Q: The target is a MADF domain-containing protein from Araneus ventricosus, with this sequence: MACKFDVTVLCELVEARPCLWDKRSASYKNEVVRERSWEEIFTFLDDEYDAKTSSEKKETGEKIMNKWTNIRDAFIRSLKSKSGQAAKKKLHLS

The starting minibinder is: PPKELSEEEISELIREAFKEFLRLLKKNEGLDPPEVAAAFKPRLREEFPELFEAIEKAEEEEKQ

In silico complex, binder last:
Amino acid sequence: MACKFDVTVLCELVEARPCLWDKRSASYKNEVVRERSWEEIFTFLDDEYDAKTSSEKKETGEKIMNKWTNIRDAFIRSLKSKSGQAAKKKLHLS
Amino acid sequence: PPKELSEEEISELIREAFKEFLRLLKKNEGLDPPEVAAAFKPRLREEFPELFEAIEKAEEEEKQ
Repeated sequence: MACKFDVTVLCELVEARPCLWDKRSASYKNEVVRERSWEEIFTFLDDEYDAKTSSEKKETGEKIMNKWTNIRDAFIRSLKSKSGQAAKKKLHLS
Repeated sequence: PPKELSEEEISELIREAFKEFLRLLKKNEGLDPPEVAAAFKPRLREEFPELFEAIEKAEEEEKQ
């Protein structure tokens, strides 16, 4: 059910929190700042988050963070200069 | 026209490219991230050519 949260809103929330994506940010590796930032996002995207059990909070958080990871991974993949053809040719030696 | 970018210049370009990727994702509500990534790839080559070249060079070095 957490998959029904608005991806556009998720992106805006993360963009506002550089510690989650900007490696140049001083807070990028600060676990306390990152955890607080994620908790704010979870609470914003899921009105019932604060009332959930610890297990339900973990599930909600994992779904939201997994969605973000997919977005970030897609961006990282888009940064690769070559299509799969160059890598396919190198692996052609099978 | 620098051939090699400093670490700071590369980081700055990555930040700008990520902001553009997020803008594209917002404009295309309902698209999955892989679909947005496919649309972004040509933009990376056109709008961020120095970053594209730096990534290509780094990928070749990692294969070594």

A: The structures here are predicted, and every binding outcome is computed from their interfaces rather than measured.

Q: S11, in the binder's first helix, rests against target R24. Can I order S11→W without worrying about losing binding?

A: Yes, binding is predicted to hold steady. The tryptophan lies against target W21 and L93 instead, and binder K19 gains a salt bridge with target E15. With no net benefit, the starting design remains the current lead.

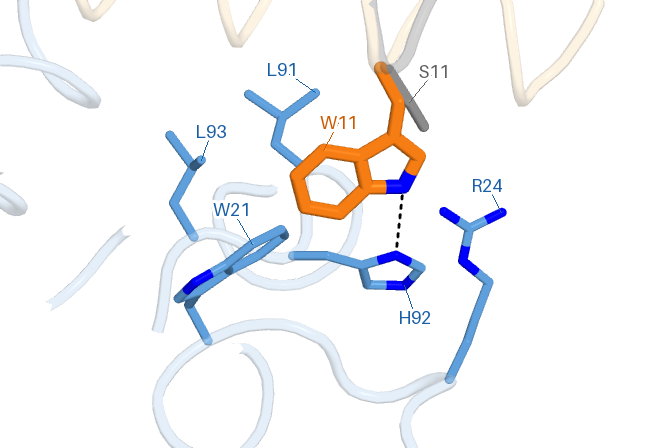
S11→W near target W21, R24 and L93, with the old side chain gray, the new one orange and target residues blue. In every panel, a dashed line is a polar contact in that particular model; some don't hold up in repeat predictions, and the text doesn't count them.

Q: Binder E60, in helix 3, has no stable target contact. Where does the E60→Q variant stand?

A: Level with the current lead in predicted binding, so it is not kept. Glutamine finds no partner either.

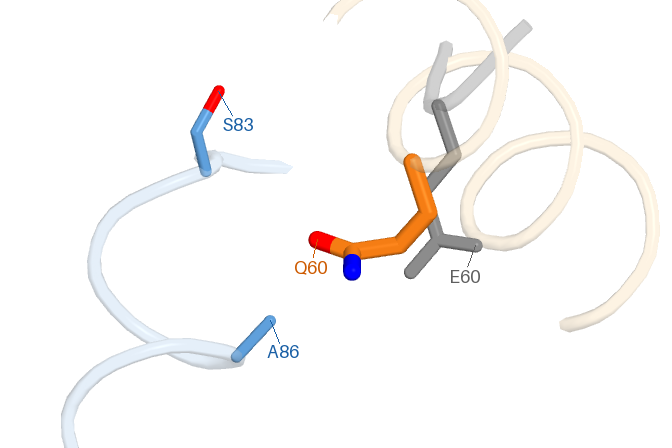
E60→Q with target S83 and A86.

Q: Binder K26, in helix 1, leans on target T8 and E12. In which direction does K26→H push binding?

A: Nowhere; predicted binding stays put, and lysine remains. Histidine only grazes T8, while binder L25 picks up target V7.

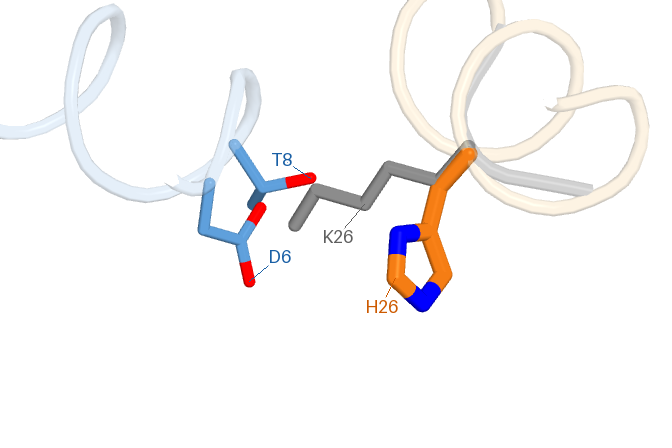
K26→H with target D6 and T8.

Q: Binder P34, in helix 2, just brushes target A74. Is P34→D safe to order?

A: Yes, modelled binding improves, and this variant becomes the current lead. Aspartate forms a salt bridge with target R77, so the gain probably comes from turning a marginal contact into a complementary charge pair.

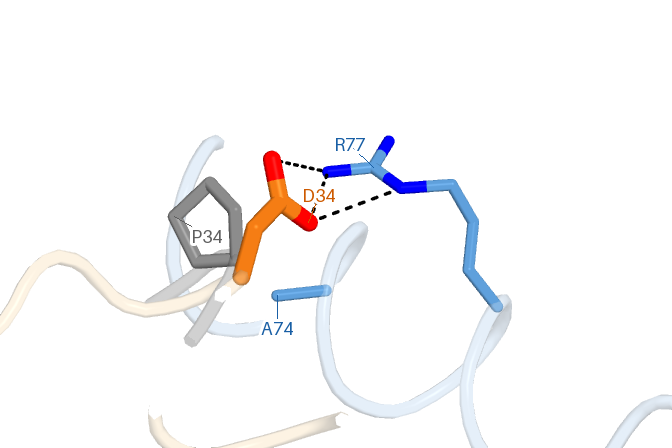
P34→D with target A74 and R77.

Q: In binder helix 1, I14 touches target F75 and L93, and L25 touches target I71. In helix 2, P33 also meets I71, and K41 hydrogen-bonds to the target's K80 backbone. Where does I14→R/L25→Y/P33→F/K41→H stand?

A: Level in the predictions, so none is kept. Arginine only skims target F75 and L79, while tyrosine reaches V7. Phenylalanine spreads over target V7, K67, N70 and I71, and histidine hydrogen-bonds to the target backbone at S78, K80 and S81. Gains and losses may cancel.

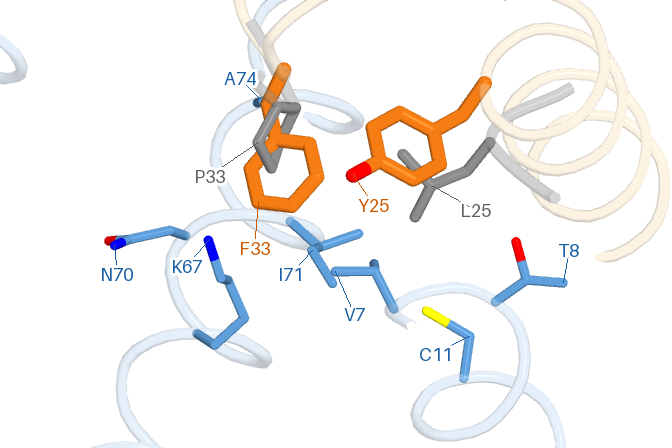
P33→F and L25→Y with target V7, K67, N70 and I71.

Q: Binder K63, in helix 3, sits near another positive charge, target K82. Which way does K63→A move binding?

A: Neither way, as modelled, so lysine stays. Alanine has no lasting target contact, and the repulsion it removes is presumably weak.

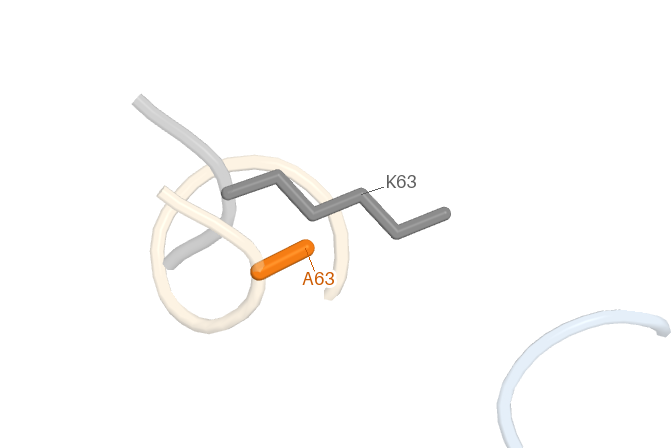
K63→A, with no target residue near enough to draw.

Q: Binder E8, in helix 1, grazes target R24. Can I order E8→H without losing binding?

A: Yes, binding is expected to hold, and the current lead is unchanged. Histidine lies against R24 and hydrogen-bonds to it, but may merely replace bonds to water.

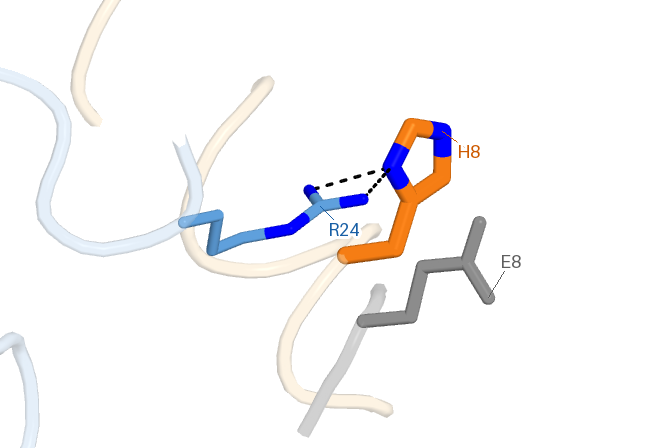
E8→H with target R24.

Q: Binder K19, in helix 1, rests on target E15. How does K19→R compare with the current lead?

A: They are level in computed binding, so it is not adopted. Arginine makes a salt bridge with E15, but the cost of pulling water off both charges may offset the attraction.

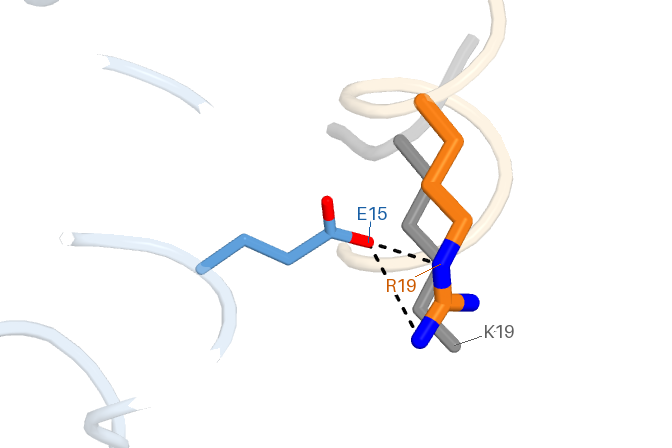
K19→R with target E15.

Q: Binder S11 now only brushes target R24. In which direction does S11→E push binding?

A: Predicted binding stays put, and the current lead keeps serine. Glutamate forms a salt bridge with R24, which apparently adds little by itself.

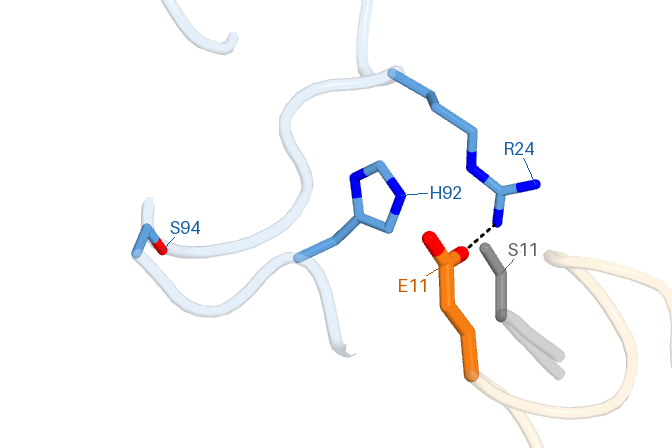
S11→E with target R24, H92 and S94.

Q: Binder I10, in helix 1, makes no consistent target contact. Can I safely order I10→V?

A: Yes, binding is expected to hold steady, though the mutation is not carried forward. The shorter valine likewise stays out of the interface.

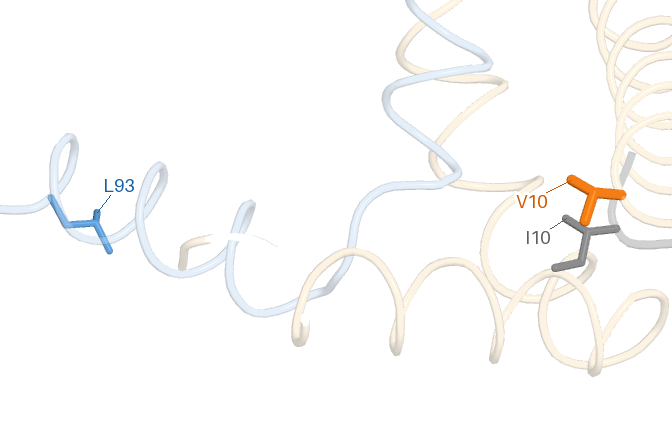
I10→V with target L93.

Q: In binder helix 1, E7 grazes target R24, and F18 meets target W68 and F75. In helix 2, A37 touches target A74, and L44 touches target L79. Where does E7→Y/F18→Q/A37→S/L44→Y stand?

A: Level with the current lead, as predicted, so it is set aside. Binder Y7 lies against R24, and Q18 keeps F75 but loses W68. Binder S37 hydrogen-bonds to the target backbone at A74 and S78, as Y44 does at L79. These bonds may compensate for lost aromatic packing, or the ring at position 18 may be dispensable.

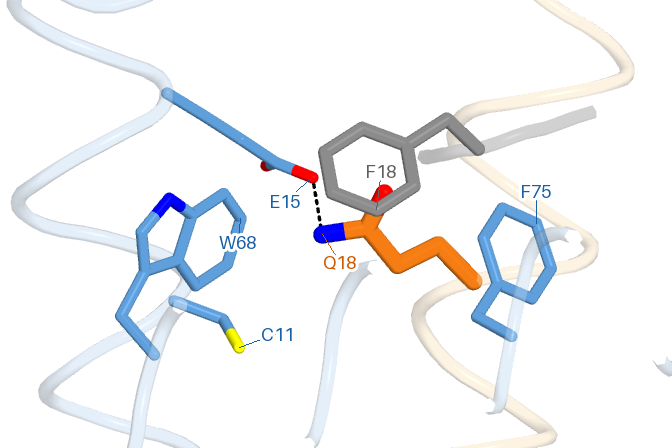
F18→Q with target C11, E15, W68 and F75.

Q: Binder E56, in helix 3, lightly touches target S81. Which way does E56→R push binding?

A: Upward in the predictions, so it joins P34→D in the current lead. Arginine has no stable target contact in this model, so the contacts do not explain the gain.

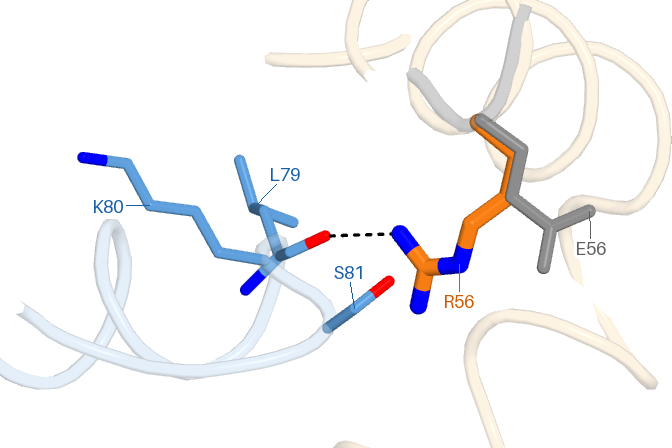
E56→R with target L79, K80 and S81.

Q: Binder E59, in helix 3, hydrogen-bonds to both the backbone and side chain of target S81. Can I order E59→Y without worry?

A: No, predicted binding drops sharply, and glutamate stays. Tyrosine only grazes target K82, and the binder shifts, separating its A37 from target A74 and its K41 from the target's K80 backbone. The carboxylate probably anchors this target loop in a way a bulky ring cannot.

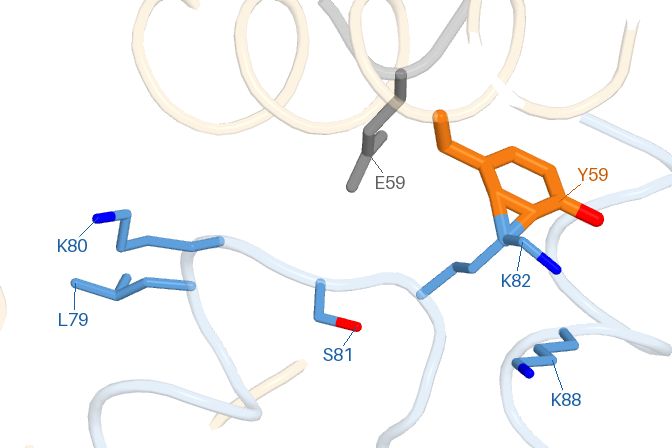
E59→Y with target K80, S81 and K82.

Q: Binder I14 sits against target F75. Where does the I14→M variant stand?

A: Level in modelled binding, so isoleucine remains. Methionine touches target L79 instead, seemingly an even trade of hydrophobic contacts.

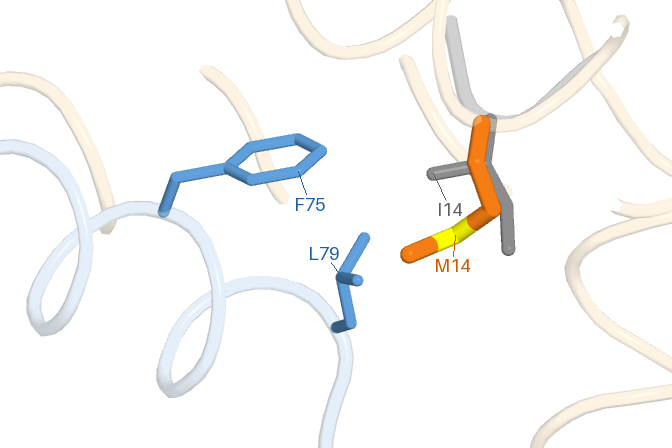
I14→M with target F75 and L79.

Q: Binder K19 now hardly reaches target E15. In which direction does K19→L push binding?

A: Upward, by prediction, and the current lead takes it on. Leucine nestles against target E15 and W21, while target C11 exchanges binder L22 for K26. Since arginine's salt bridge brings no gain here, this position seems to benefit more from nonpolar contact with the tryptophan.

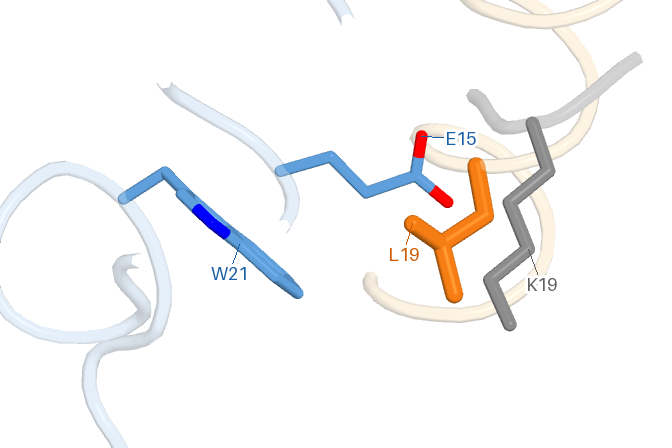
K19→L with target E15 and W21.

Q: Binder F18 lies among target W21, W68 and F75. Can I order F18→L without losing binding?

A: Yes, binding is predicted to improve, and this becomes the current lead. Leucine keeps W21 and F75 but gives up W68. A smaller side chain might fit more easily beside binder L19, though the contacts offer no clear explanation.

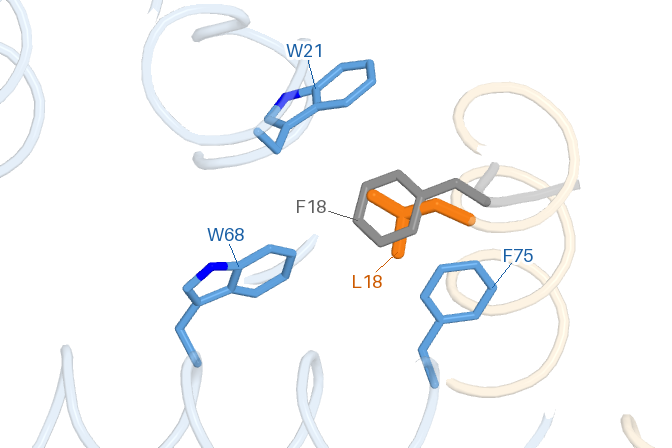
F18→L with target W21, W68 and F75.

Q: In binder helix 1, F21 meets target A74 and F75, and L22 meets target W68. Binder L44 and I55, in helices 2 and 3, both touch target L79. Where does F21→Y/L22→V/L44→Q/I55→M stand?

A: Far behind the current lead in predicted binding, so it is dropped. The variant cannot be placed reliably on the target, leaving its contacts unknown. Reshaping the hydrophobic face and adding polar groups probably disrupts it, but no single mutation can be blamed.

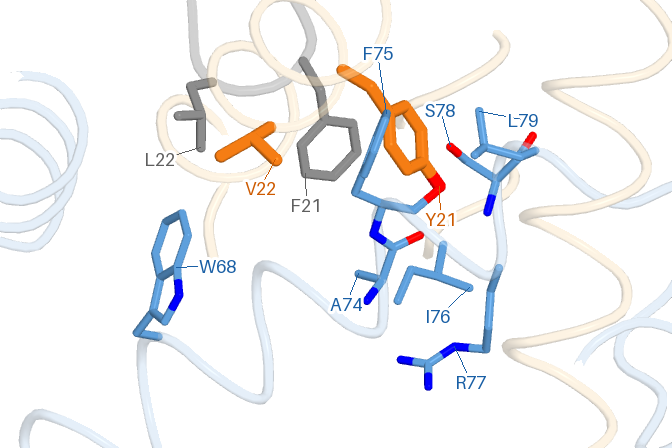
L22→V and F21→Y, overlaid on the earlier design's pose, with target W68, A74 and F75.

Q: In the current lead, binder R56 now hydrogen-bonds to the target's L79 backbone and touches target S81. Which way does R56→A move binding?

A: Downward, as computed, so arginine stays. Alanine loses those contacts. Because arginine outperforms both glutamate and alanine, its reach and ability to donate hydrogen bonds may matter, although that backbone bond does not appear in every model.

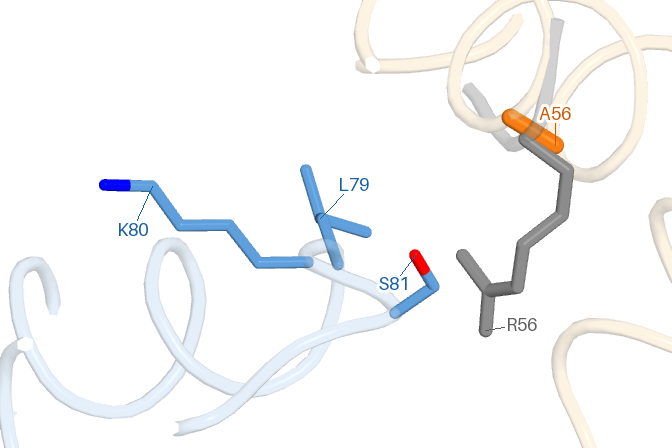
R56→A with target L79, K80 and S81.

Q: Binder S11 grazes target K23 and R24, L18 meets target W21 and F75, and L25 touches target I71. D32, in a binder loop, has no regular partner. Is S11→E/L18→F/L25→V/D32→S safe to order?

A: Yes, binding is expected to improve, making this the current lead. Glutamate forms a salt bridge with target K23, phenylalanine regains target W68, valine meets target C11, and serine stays free of the target. Binder F21 now reaches I71. No mutation can take sole credit, especially as S11→E alone is neutral and leucine beats phenylalanine at position 18 in the earlier background.

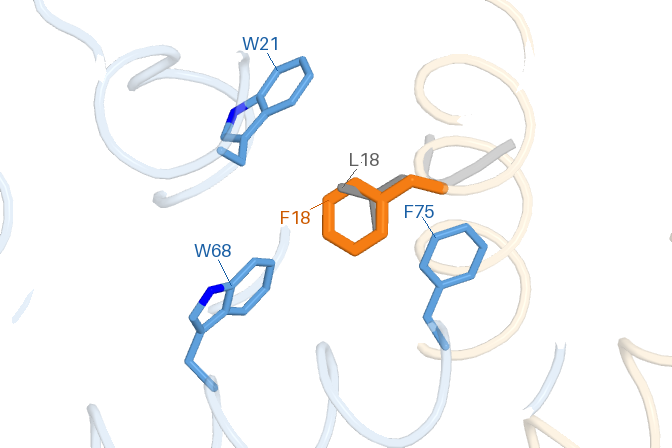
L18→F with target W21, W68 and F75.

Q: Which design is best overall?

A: That last variant, with far better predicted binding than the start and a confidently modelled interface. It carries S11→E/K19→L/L25→V/D32→S/P34→D/E56→R, with position 18 back to phenylalanine.

Its sequence is: PPKELSEEEIEELIREAFLEFLRLVKKNEGLSPDEVAAAFKPRLREEFPELFEAIRKAEEEEKQ

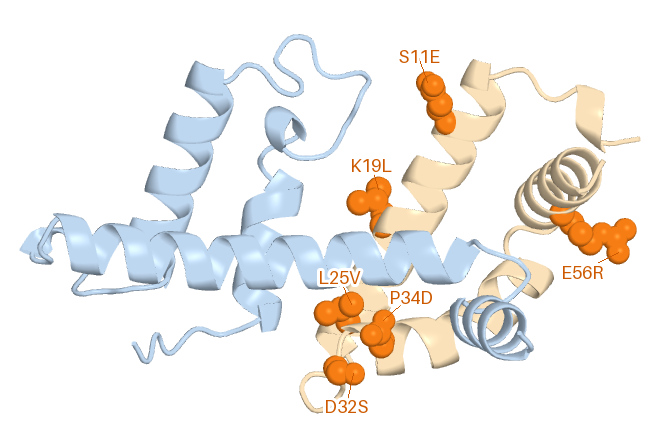
The whole final complex, with the target pale blue, the binder pale orange and side chains that differ from the start as orange spheres.

Q: What does this target want from a binder?

A: The predictions favor a hydrophobic face with well-placed polar anchors. Binder positions 14, 17, 18, 19, 21, 22 and 40 cover the target's aromatic W21, W68 and F75, while binder L44 and I55 cover target L79. Leucine is favored at 19, and either leucine or phenylalanine can serve at 18.

Around that face, the models favor aspartate at binder position 34, opposite target R77, and arginine at 56. They also favor glutamate at 59 to hydrogen-bond with target S81, with binder K41 holding the neighboring target backbone.

They argue against tyrosine at 59, alanine at 56, and changing 21, 22, 44 and 55 together toward a more polar surface. Extra contacts are not enough in themselves: single mutations that add a salt bridge to target E15 or R24 leave predicted binding about where it is.